# Substitutions in a nanobody modelled against the DNA polymerase V autoproteolytic subunit

An isoleucine in a surface loop, met by framework and CDR side chains alike, marked the centre of the site. The target was the autoproteolytic subunit of bacterial translesion DNA polymerase V, and the binder was a 119-residue nanobody. All structures and outcomes were computed, and none was measured in an assay.

Target sequence: MYYKASFSTKCYIPLVLSPVCAGFPSPATDYIDKKIDLNEYIVKHPEATFYVKCQGDSMLGAGIHPGDILVVDRSLIAANGNIVVAVVNGEFTVKKLIMRGKNIFLAAENQNYSDLLITECMEFEIWGVVTTVIHSV

Starting nanobody: QVQLVESGGGLVQAGGSLRLSCAASGYTDSIYKSGWYRQAPGKERELVAGIELRDGTTYYADSVKGRFTISRDNAKNTVYLQMNSLKPEDTAVYYCAAQGRSSYPPAYWGQGTQVTVSS

Predicted structure:
């Protein structure tokens, strides 16, 4: 399934650089450092980027929860340690790509799941690299 | 195993053109996506253009869209980057990369070729 990025009016909203996360009080006006459009901020390659709704809980340790929206860039070449959307034997999965020596593993970030060793007999393809997780609280 | 060899880099005046080539050899049936990355001194490596080798779908960074064209010749196992209207900001080492599907390294990288754009 293919979704093309649409061109739209930019929406610049203040990015507050709050020491609230750093534990130090500061005047509120000192925290407005710049404005961002969230699409520009998180989507580097719009024609190659897809939003994928996460199902399942194998990536909880990476902060990815069921119902989260994954920002997935299909133009990127995946590297060791990337979280990827992969196709294994025709099925989509979200896992961490781990390379050790001559072996590739698709690792879960949840102790209830085992790592998958990718073998030569498997159909394996990296569909895209997860760059951002959008989590609603 | 796949080996990627870049060629075509060099020095060019602003507004000029260069064509980079990335020749793949070895177990080339295992690669399905290719792309060009660049890295300027002091900057992180960034994707410039990508291509799906099976269906020819292309991707571009916003900074090069309309100026650069990625293409492929599957018979020669070669991917090209046509760079037109070059700017000094395009100066970088350009790397060819490919995504594999085998049980050994999932990605392959070339050694890089220097592109320098003088004003």
């Amino acid at each position: 399934m293919y979704y093309k990025a649409s061109f739209s009016t930019k929406c610049y909203i203040p990015l507050v650089l709050s020491p609230v996360c750093a534990g130090f009080p500061s005047p509120a006006t000192d925290y407005i450092d710049k404005k961002i459009d969230l699409n520009e901020y998180i989507v580097k390659h719009p024609e190659a980027t897809f939003y994928v709704k996460c199902q399942g809980d194998s990536m909880l340790g990476a902060g990815i929860h069921p119902g989260d929206i994954l920002v997935v860039d299909r133009s990127l070449i995946a590297a060791n340690g990337n979280i990827v959307v992969a196709v294994v034997n025709g099925e989509f999965t979200v896992k961490k790509l781990i390379m050790r020596g001559k072996n590739i593993f698709l690792a879960a970030e949840n102790q209830n799941y085992s790592d998958l060793l990718i073998t030569e007999c498997m159909e394996f393809e990296i569909w895209g690299v997860v760059t951002t997780v959008i989590h609603s609280v | 195993q796949v080996q990627l060899v870049e060629s075509g880099g060099g020095l060019v005046q602003a507004g000029g053109s260069l064509r980079l080539s990335c020749a793949a050899s070895g177990y080339t049936d295992s690669i399905y996506k290719s792309g060009w990355y660049r890295q300027a001194p002091g900057k992180e490596r960034e994707l410039v253009a990508g291509i799906e080798l099976r269906d020819g779908t292309t991707y571009y960074a916003d900074s090069v869209k309309g100026r650069f064209t990625i293409s492929r010749d599957n018979a020669k196992n070669t991917v090209y980057l046509q760079m037109n209207s070059l700017k000094p900001e395009d100066t970088a080492v350009y790397y060819c990369a490919a995504q594999g599907r085998s049980s050994y390294p999932p990605a392959y990288w070339g050694q890089g070729t220097q592109v320098t754009v003088s004003s």

Numbering ran sequentially along each chain, without an antibody scheme. In the starting design, the first running best, binder Lys33, Tyr37 and Gln99 surrounded that isoleucine, target Ile77. Binder Arg54 and Lys65 formed salt bridges with target Glu125 and Glu47, respectively, while CDR3 reached target Met99, Ile104, Thr119 and Glu120. All substitutions were made in the binder.

## 1. Tyr32Ile

The Tyr32Ile candidate, set against the running best, was predicted to be a weaker binder. In CDR1, Tyr32 had rested against target Glu125 and hydrogen-bonded to the backbone of target Ile126. Isoleucine kept the packing but had no hydroxyl for the bond, a likely cause of the decline. Binder Lys33 also lost contact with target Ile77.

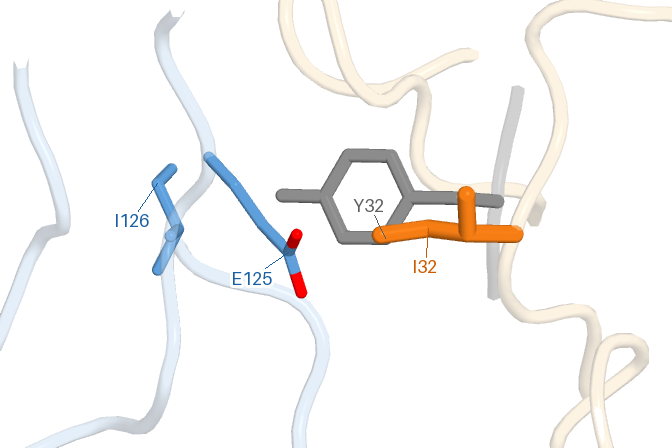
Tyr32Ile beside target Glu125 and Ile126, with the old side chain gray, the new one orange and target residues blue. Dashes in these pictures mark polar contacts in a single prediction; a bond that most other predictions lack is treated as absent in the text.

## 2. Arg54Phe, Gln99Phe and Ser103Glu

Carrying Arg54Phe, Gln99Phe and Ser103Glu, the modelled complex appeared far less stable than the running best. No reliable pose emerged. The substitutions removed the CDR2 charge paired with target Glu125 and the CDR3 amide bonded to target Ala78, and put an acid where Ser103 had bonded to target Glu120. Any of these could have contributed.

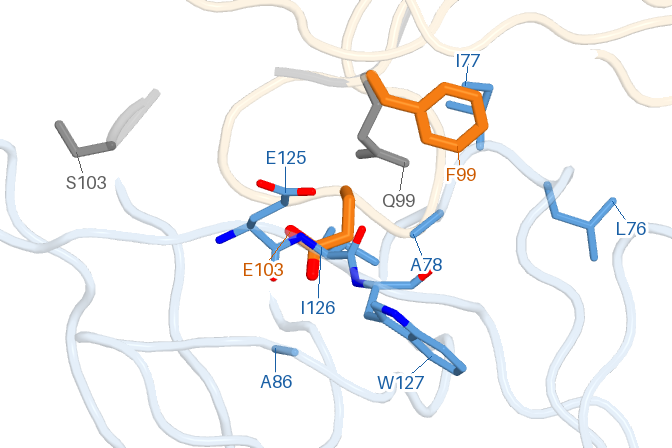
Ser103Glu and Gln99Phe laid onto the earlier pose, with target Ile77, Ala78 and Ile126.

## 3. Tyr32Ser, Ser102Pro and Tyr104Phe

Predicted binding after Tyr32Ser, Ser102Pro and Tyr104Phe was far worse than that of the running best. The nanobody could not be placed with confidence. Serine was probably too short to replace Tyr32 at target Ile126. The two CDR3 residues had only grazed the target, although proline may have distorted their loop.

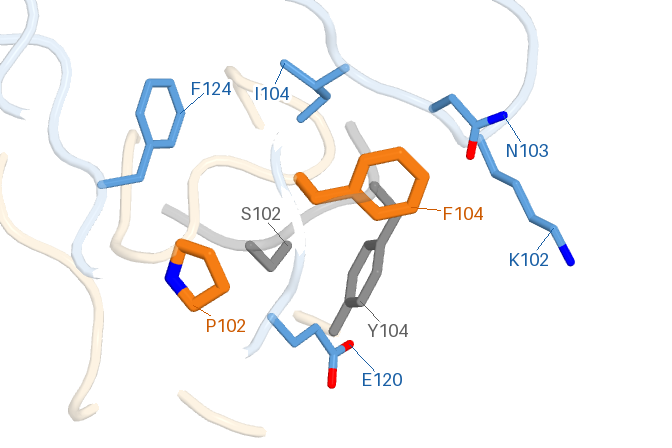
Tyr104Phe and Ser102Pro with target Lys102, Ile104 and Phe124.

## 4. Arg101Leu

The binder bearing Arg101Leu was predicted to engage the target far less tightly than the running best did. Its position was uncertain, and the faint earlier contacts of this CDR3 arginine with target Phe124 and Glu125 did not explain so large a loss. Its charge may have complemented that acidic part of the target.

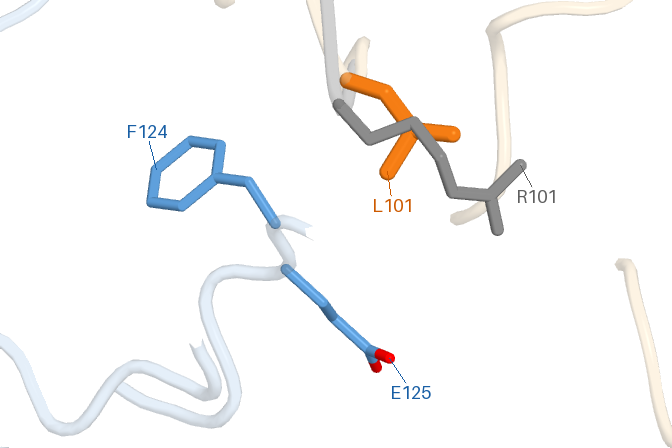
Arg101Leu with target Phe124 and Glu125.

## 5. Gly100Ala, Ser102Gly and Pro106Ala

Swapping in Gly100Ala, Ser102Gly and Pro106Ala left the nanobody a stronger predicted binder, and all three were carried forward. Within CDR3, Ala100 made no consistent contact and Gly102 only brushed the target. Ala106 lay against target Leu97, whereas proline had met target Met99 and Ile104, and binder Tyr104 gained contact with target Asn103. The loop may have settled better on this hydrophobic patch, but no single substitution could be credited.

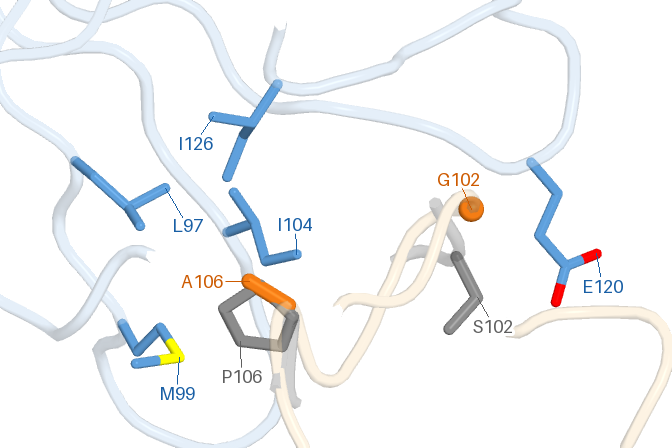
Pro106Ala and Ser102Gly with target Leu97, Met99 and Ile104.

## 6. Pro105Lys

Pro105Lys, when compared with the running best, produced tighter predicted binding and was retained. Proline had scarcely reached target Ile104, whereas lysine lay against target Lys102 and shared a main-chain hydrogen bond with it. Another formed between binder Gly102 and target Phe124. Since two lysines offer no charge attraction, the benefit probably came from packing and backbone pairing.

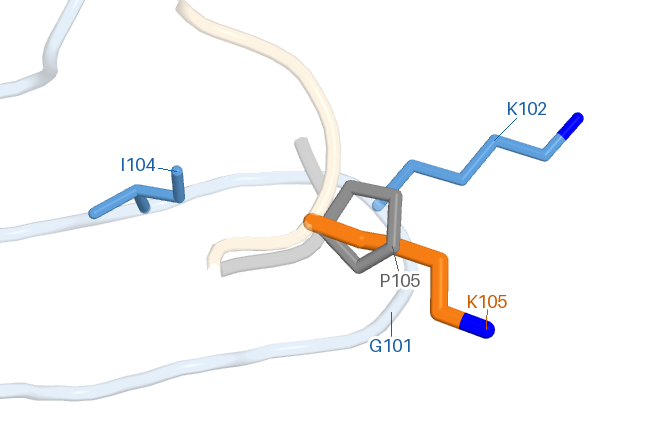
Pro105Lys with target Gly101, Lys102 and Ile104.

## 7. Lys33Pro, Ala98Leu and Ala107Arg

The candidate with Lys33Pro, Ala98Leu and Ala107Arg was predicted to be a much weaker binder than the running best. It gave no dependable pose. Proline could not supply the hydrogen bonds that Lys33 had donated to the backbone of target Arg74 and Leu76. The larger residues at binder positions 98 and 107 may also have disturbed CDR3 near target Ile77 and Met99.

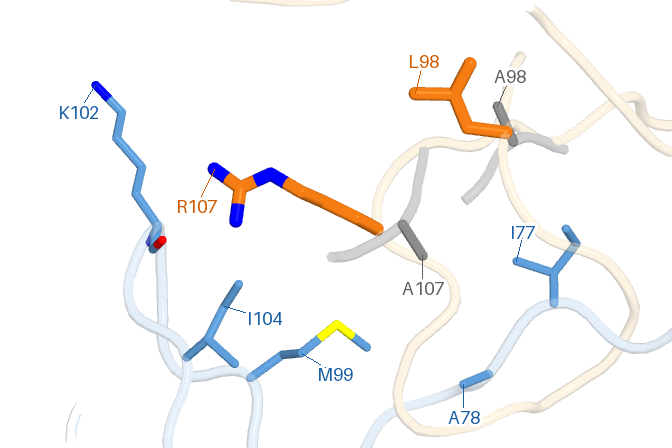
Ala107Arg and Ala98Leu laid onto the earlier pose, with target Ile77, Ala78 and Met99.

## 8. Gln99Asn, Ser103Asp and Tyr104Phe

With Gln99Asn, Ser103Asp and Tyr104Phe, the computed complex appeared much less stable than the running best. The shorter Asn99 kept its bond to target Ala78 but packed only against target Ile77. Asp103 brought a negative charge near target Glu120, while Phe104 preserved the contact with target Lys102. The main-chain bonds gained in candidate 6 both disappeared. Repulsion and reduced packing were plausible causes.

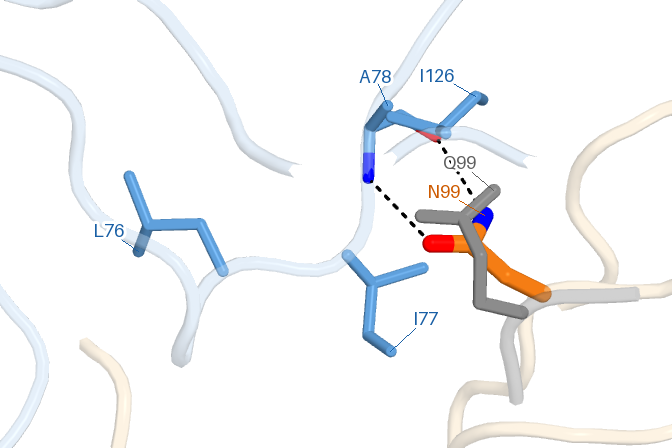
Gln99Asn with target Leu76, Ile77, Ala78 and Ile126.

## 9. Ala107Pro

Modelled binding after Ala107Pro was far worse than that of the running best. Ala107 had rested on target Met99, and the candidate could not be positioned reliably. Proline restricts the backbone and lacks an amide hydrogen, so it may have altered the shape of this end of CDR3.

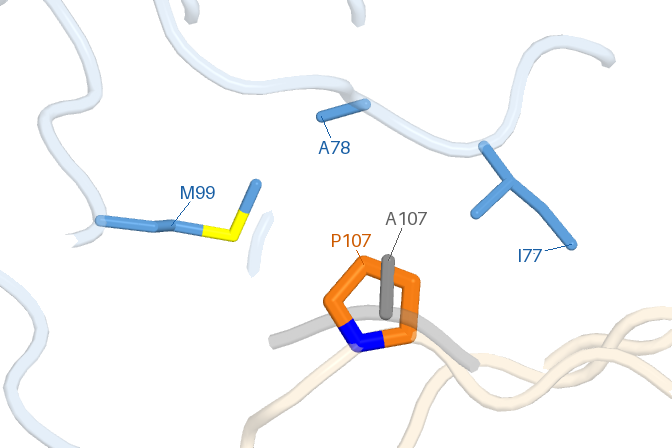
Ala107Pro with target Ile77, Ala78 and Met99.

## 10. Tyr32Asn, Arg101Lys and Tyr104Trp

The binder bearing Tyr32Asn, Arg101Lys and Tyr104Trp was expected to engage the target less tightly than the running best did. Asn32 hydrogen-bonded to target Glu125 instead of the Ile126 backbone. Binder Lys101 and Trp104 lay against target Glu125 and Lys102, respectively, but binder Lys105 lost its hold on the latter. The lost backbone bonds may have outweighed the new contacts.

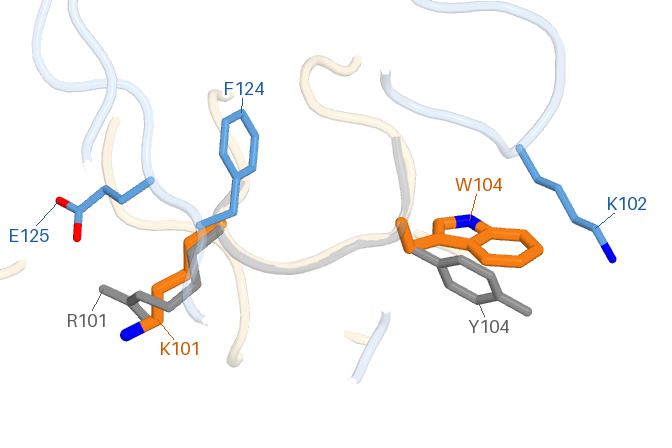
Tyr104Trp and Arg101Lys with target Lys102, Phe124 and Glu125.

## 11. Lys105Ser, Ala106Ser and Ala107Ser

Introducing Lys105Ser, Ala106Ser and Ala107Ser left a weaker predicted binder than the running best. Position 105 released target Lys102, and position 106 exchanged target Leu97, Met99 and Ile104 for Phe124. Position 107 traded target Met99 for a bond to the Ala78 backbone. A run of small polar residues probably suited this largely hydrophobic surface poorly.

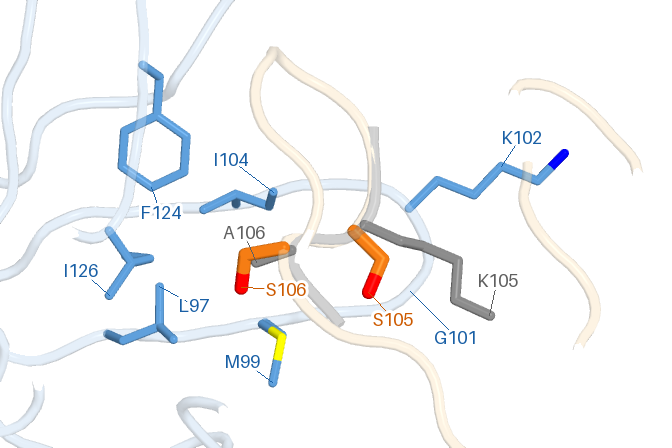
Ala106Ser and Lys105Ser with target Leu97, Met99, Lys102, Ile104 and Phe124.

## 12. Lys33Arg, Ala98Met and Ser103Pro

Together, Lys33Arg, Ala98Met and Ser103Pro produced tighter computed binding than the running best, and all were carried forward. Arg33 stayed against target Ile77 and bonded to the backbones of target Arg74, Ile126 and Trp127, giving up Leu76. Its branched guanidinium group may have helped by bridging loop and strand, despite the like charge of target Arg74.

Pro103 lay against target Thr119 and Glu120, while Met98 only skimmed target Ile77. The improvement came even though binder Gly102 and Lys105 lost their main-chain bonds to the target.

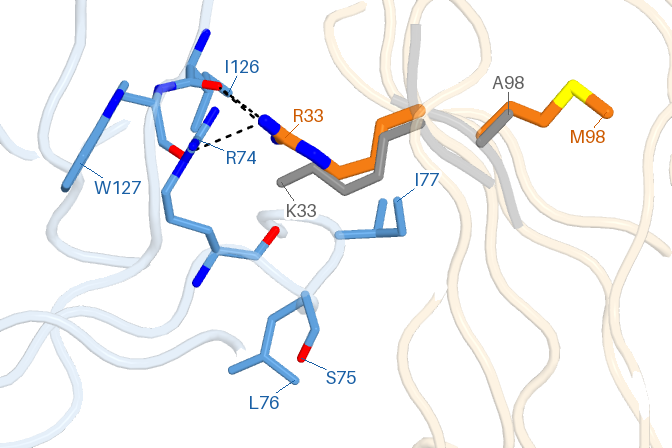
Lys33Arg and Ala98Met with target Arg74, Ile77, Ile126 and Trp127.

## 13. Gly35Tyr, Tyr59Val and Ala106Val

The Gly35Tyr, Tyr59Val and Ala106Val candidate, set against the running best, was a weaker predicted binder. Tyr35 in CDR1 reached target Arg74, Ser75 and Ile77, and Val106 covered more of the hydrophobic patch. However, Val59 in CDR2 gave up target Glu47 and Ser75, and binder Arg33 and Leu47 lost their packing against target Ile77 and Leu76, respectively. The added bulk may have displaced more useful contacts, or the loss of Tyr59 may have dominated.

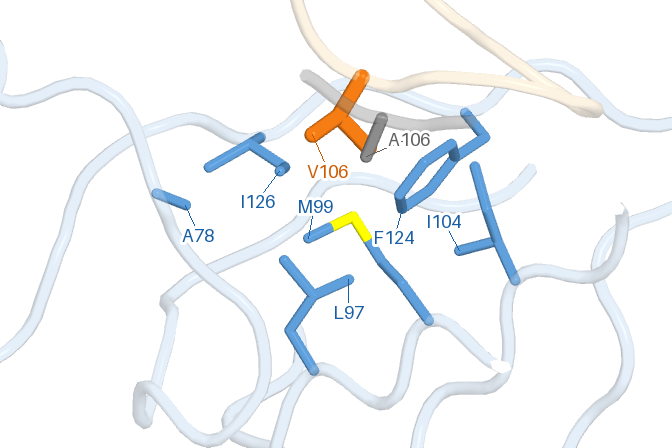
Ala106Val with target Leu97, Met99, Ile104, Phe124 and Ile126.

## 14. Met98Ala

Carrying Met98Ala, the modelled complex appeared about as stable as the running best, which therefore kept Met98. Either CDR3 residue made only glancing contact with target Ile77. This reversion suggested that the gain in candidate 12 came from Lys33Arg, Ser103Pro or both.

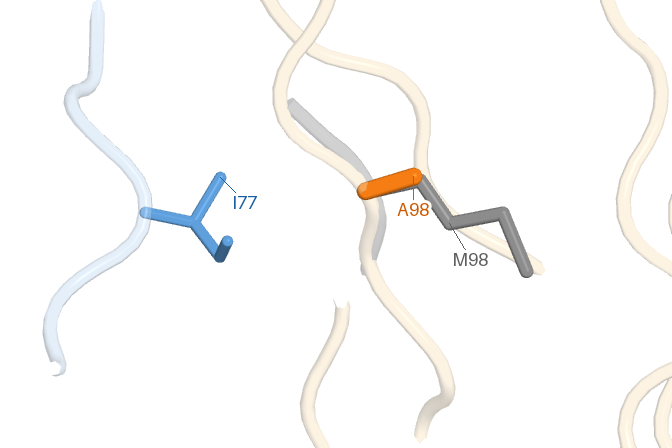
Met98Ala with target Ile77.

## 15. Gly102Ser, Tyr104Ile and Lys105Pro

Predicted binding after Gly102Ser, Tyr104Ile and Lys105Pro was far worse than that of the running best. Ser102 gained bonds to the backbone of target Met122 and Phe124, but Ile104 lacked the bond that tyrosine had made to target Glu120. Binder Pro103 and Ala106 also lost contact with target Thr119 and Leu97, respectively. Position 105 made little contact before or after, so any harm from restoring proline probably arose through loop shape.

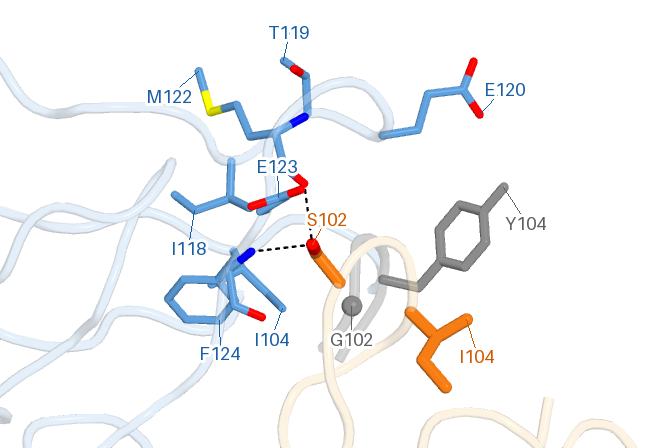
Tyr104Ile and Gly102Ser with target Ile104, Glu120, Met122 and Phe124.

## The final design and the preferences of the target

Candidate 12 was the overall best, with a confidently modelled interface and far better predicted binding than the starting design. It carried Lys33Arg, Ala98Met, Gly100Ala, Ser102Gly, Ser103Pro, Pro105Lys and Pro106Ala.

Final nanobody: QVQLVESGGGLVQAGGSLRLSCAASGYTDSIYRSGWYRQAPGKERELVAGIELRDGTTYYADSVKGRFTISRDNAKNTVYLQMNSLKPEDTAVYYCAMQARGPYKAAYWGQGTQVTVSS

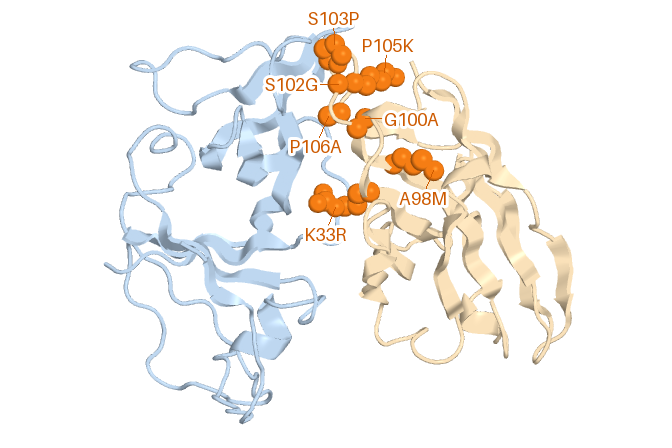
The whole final complex, with the target pale blue, the binder pale orange and side chains that differ from the start as orange spheres.

The predictions favored a binder that enclosed target Ile77 and hydrogen-bonded to the surrounding backbone, using tyrosine at 32, arginine at 33 and glutamine at 99. Binder Tyr37, Leu47, Arg54, Tyr59 and Lys65 also carried the interface, although none was tested alone. In CDR3, the favored design placed Arg101 against target Glu125, Pro103 and Tyr104 beside target Glu120, and small nonpolar Ala106 on target Leu97 and Met99. Lysine was preferred to proline at 105, while 98 accepted alanine or methionine.

Single substitutions argued against isoleucine at binder position 32, leucine at 101 and proline at 107. Less directly, the combined candidates disfavored an acid at 103, serines across 105 to 107, and added bulk that came at the expense of established contacts around target Ile77.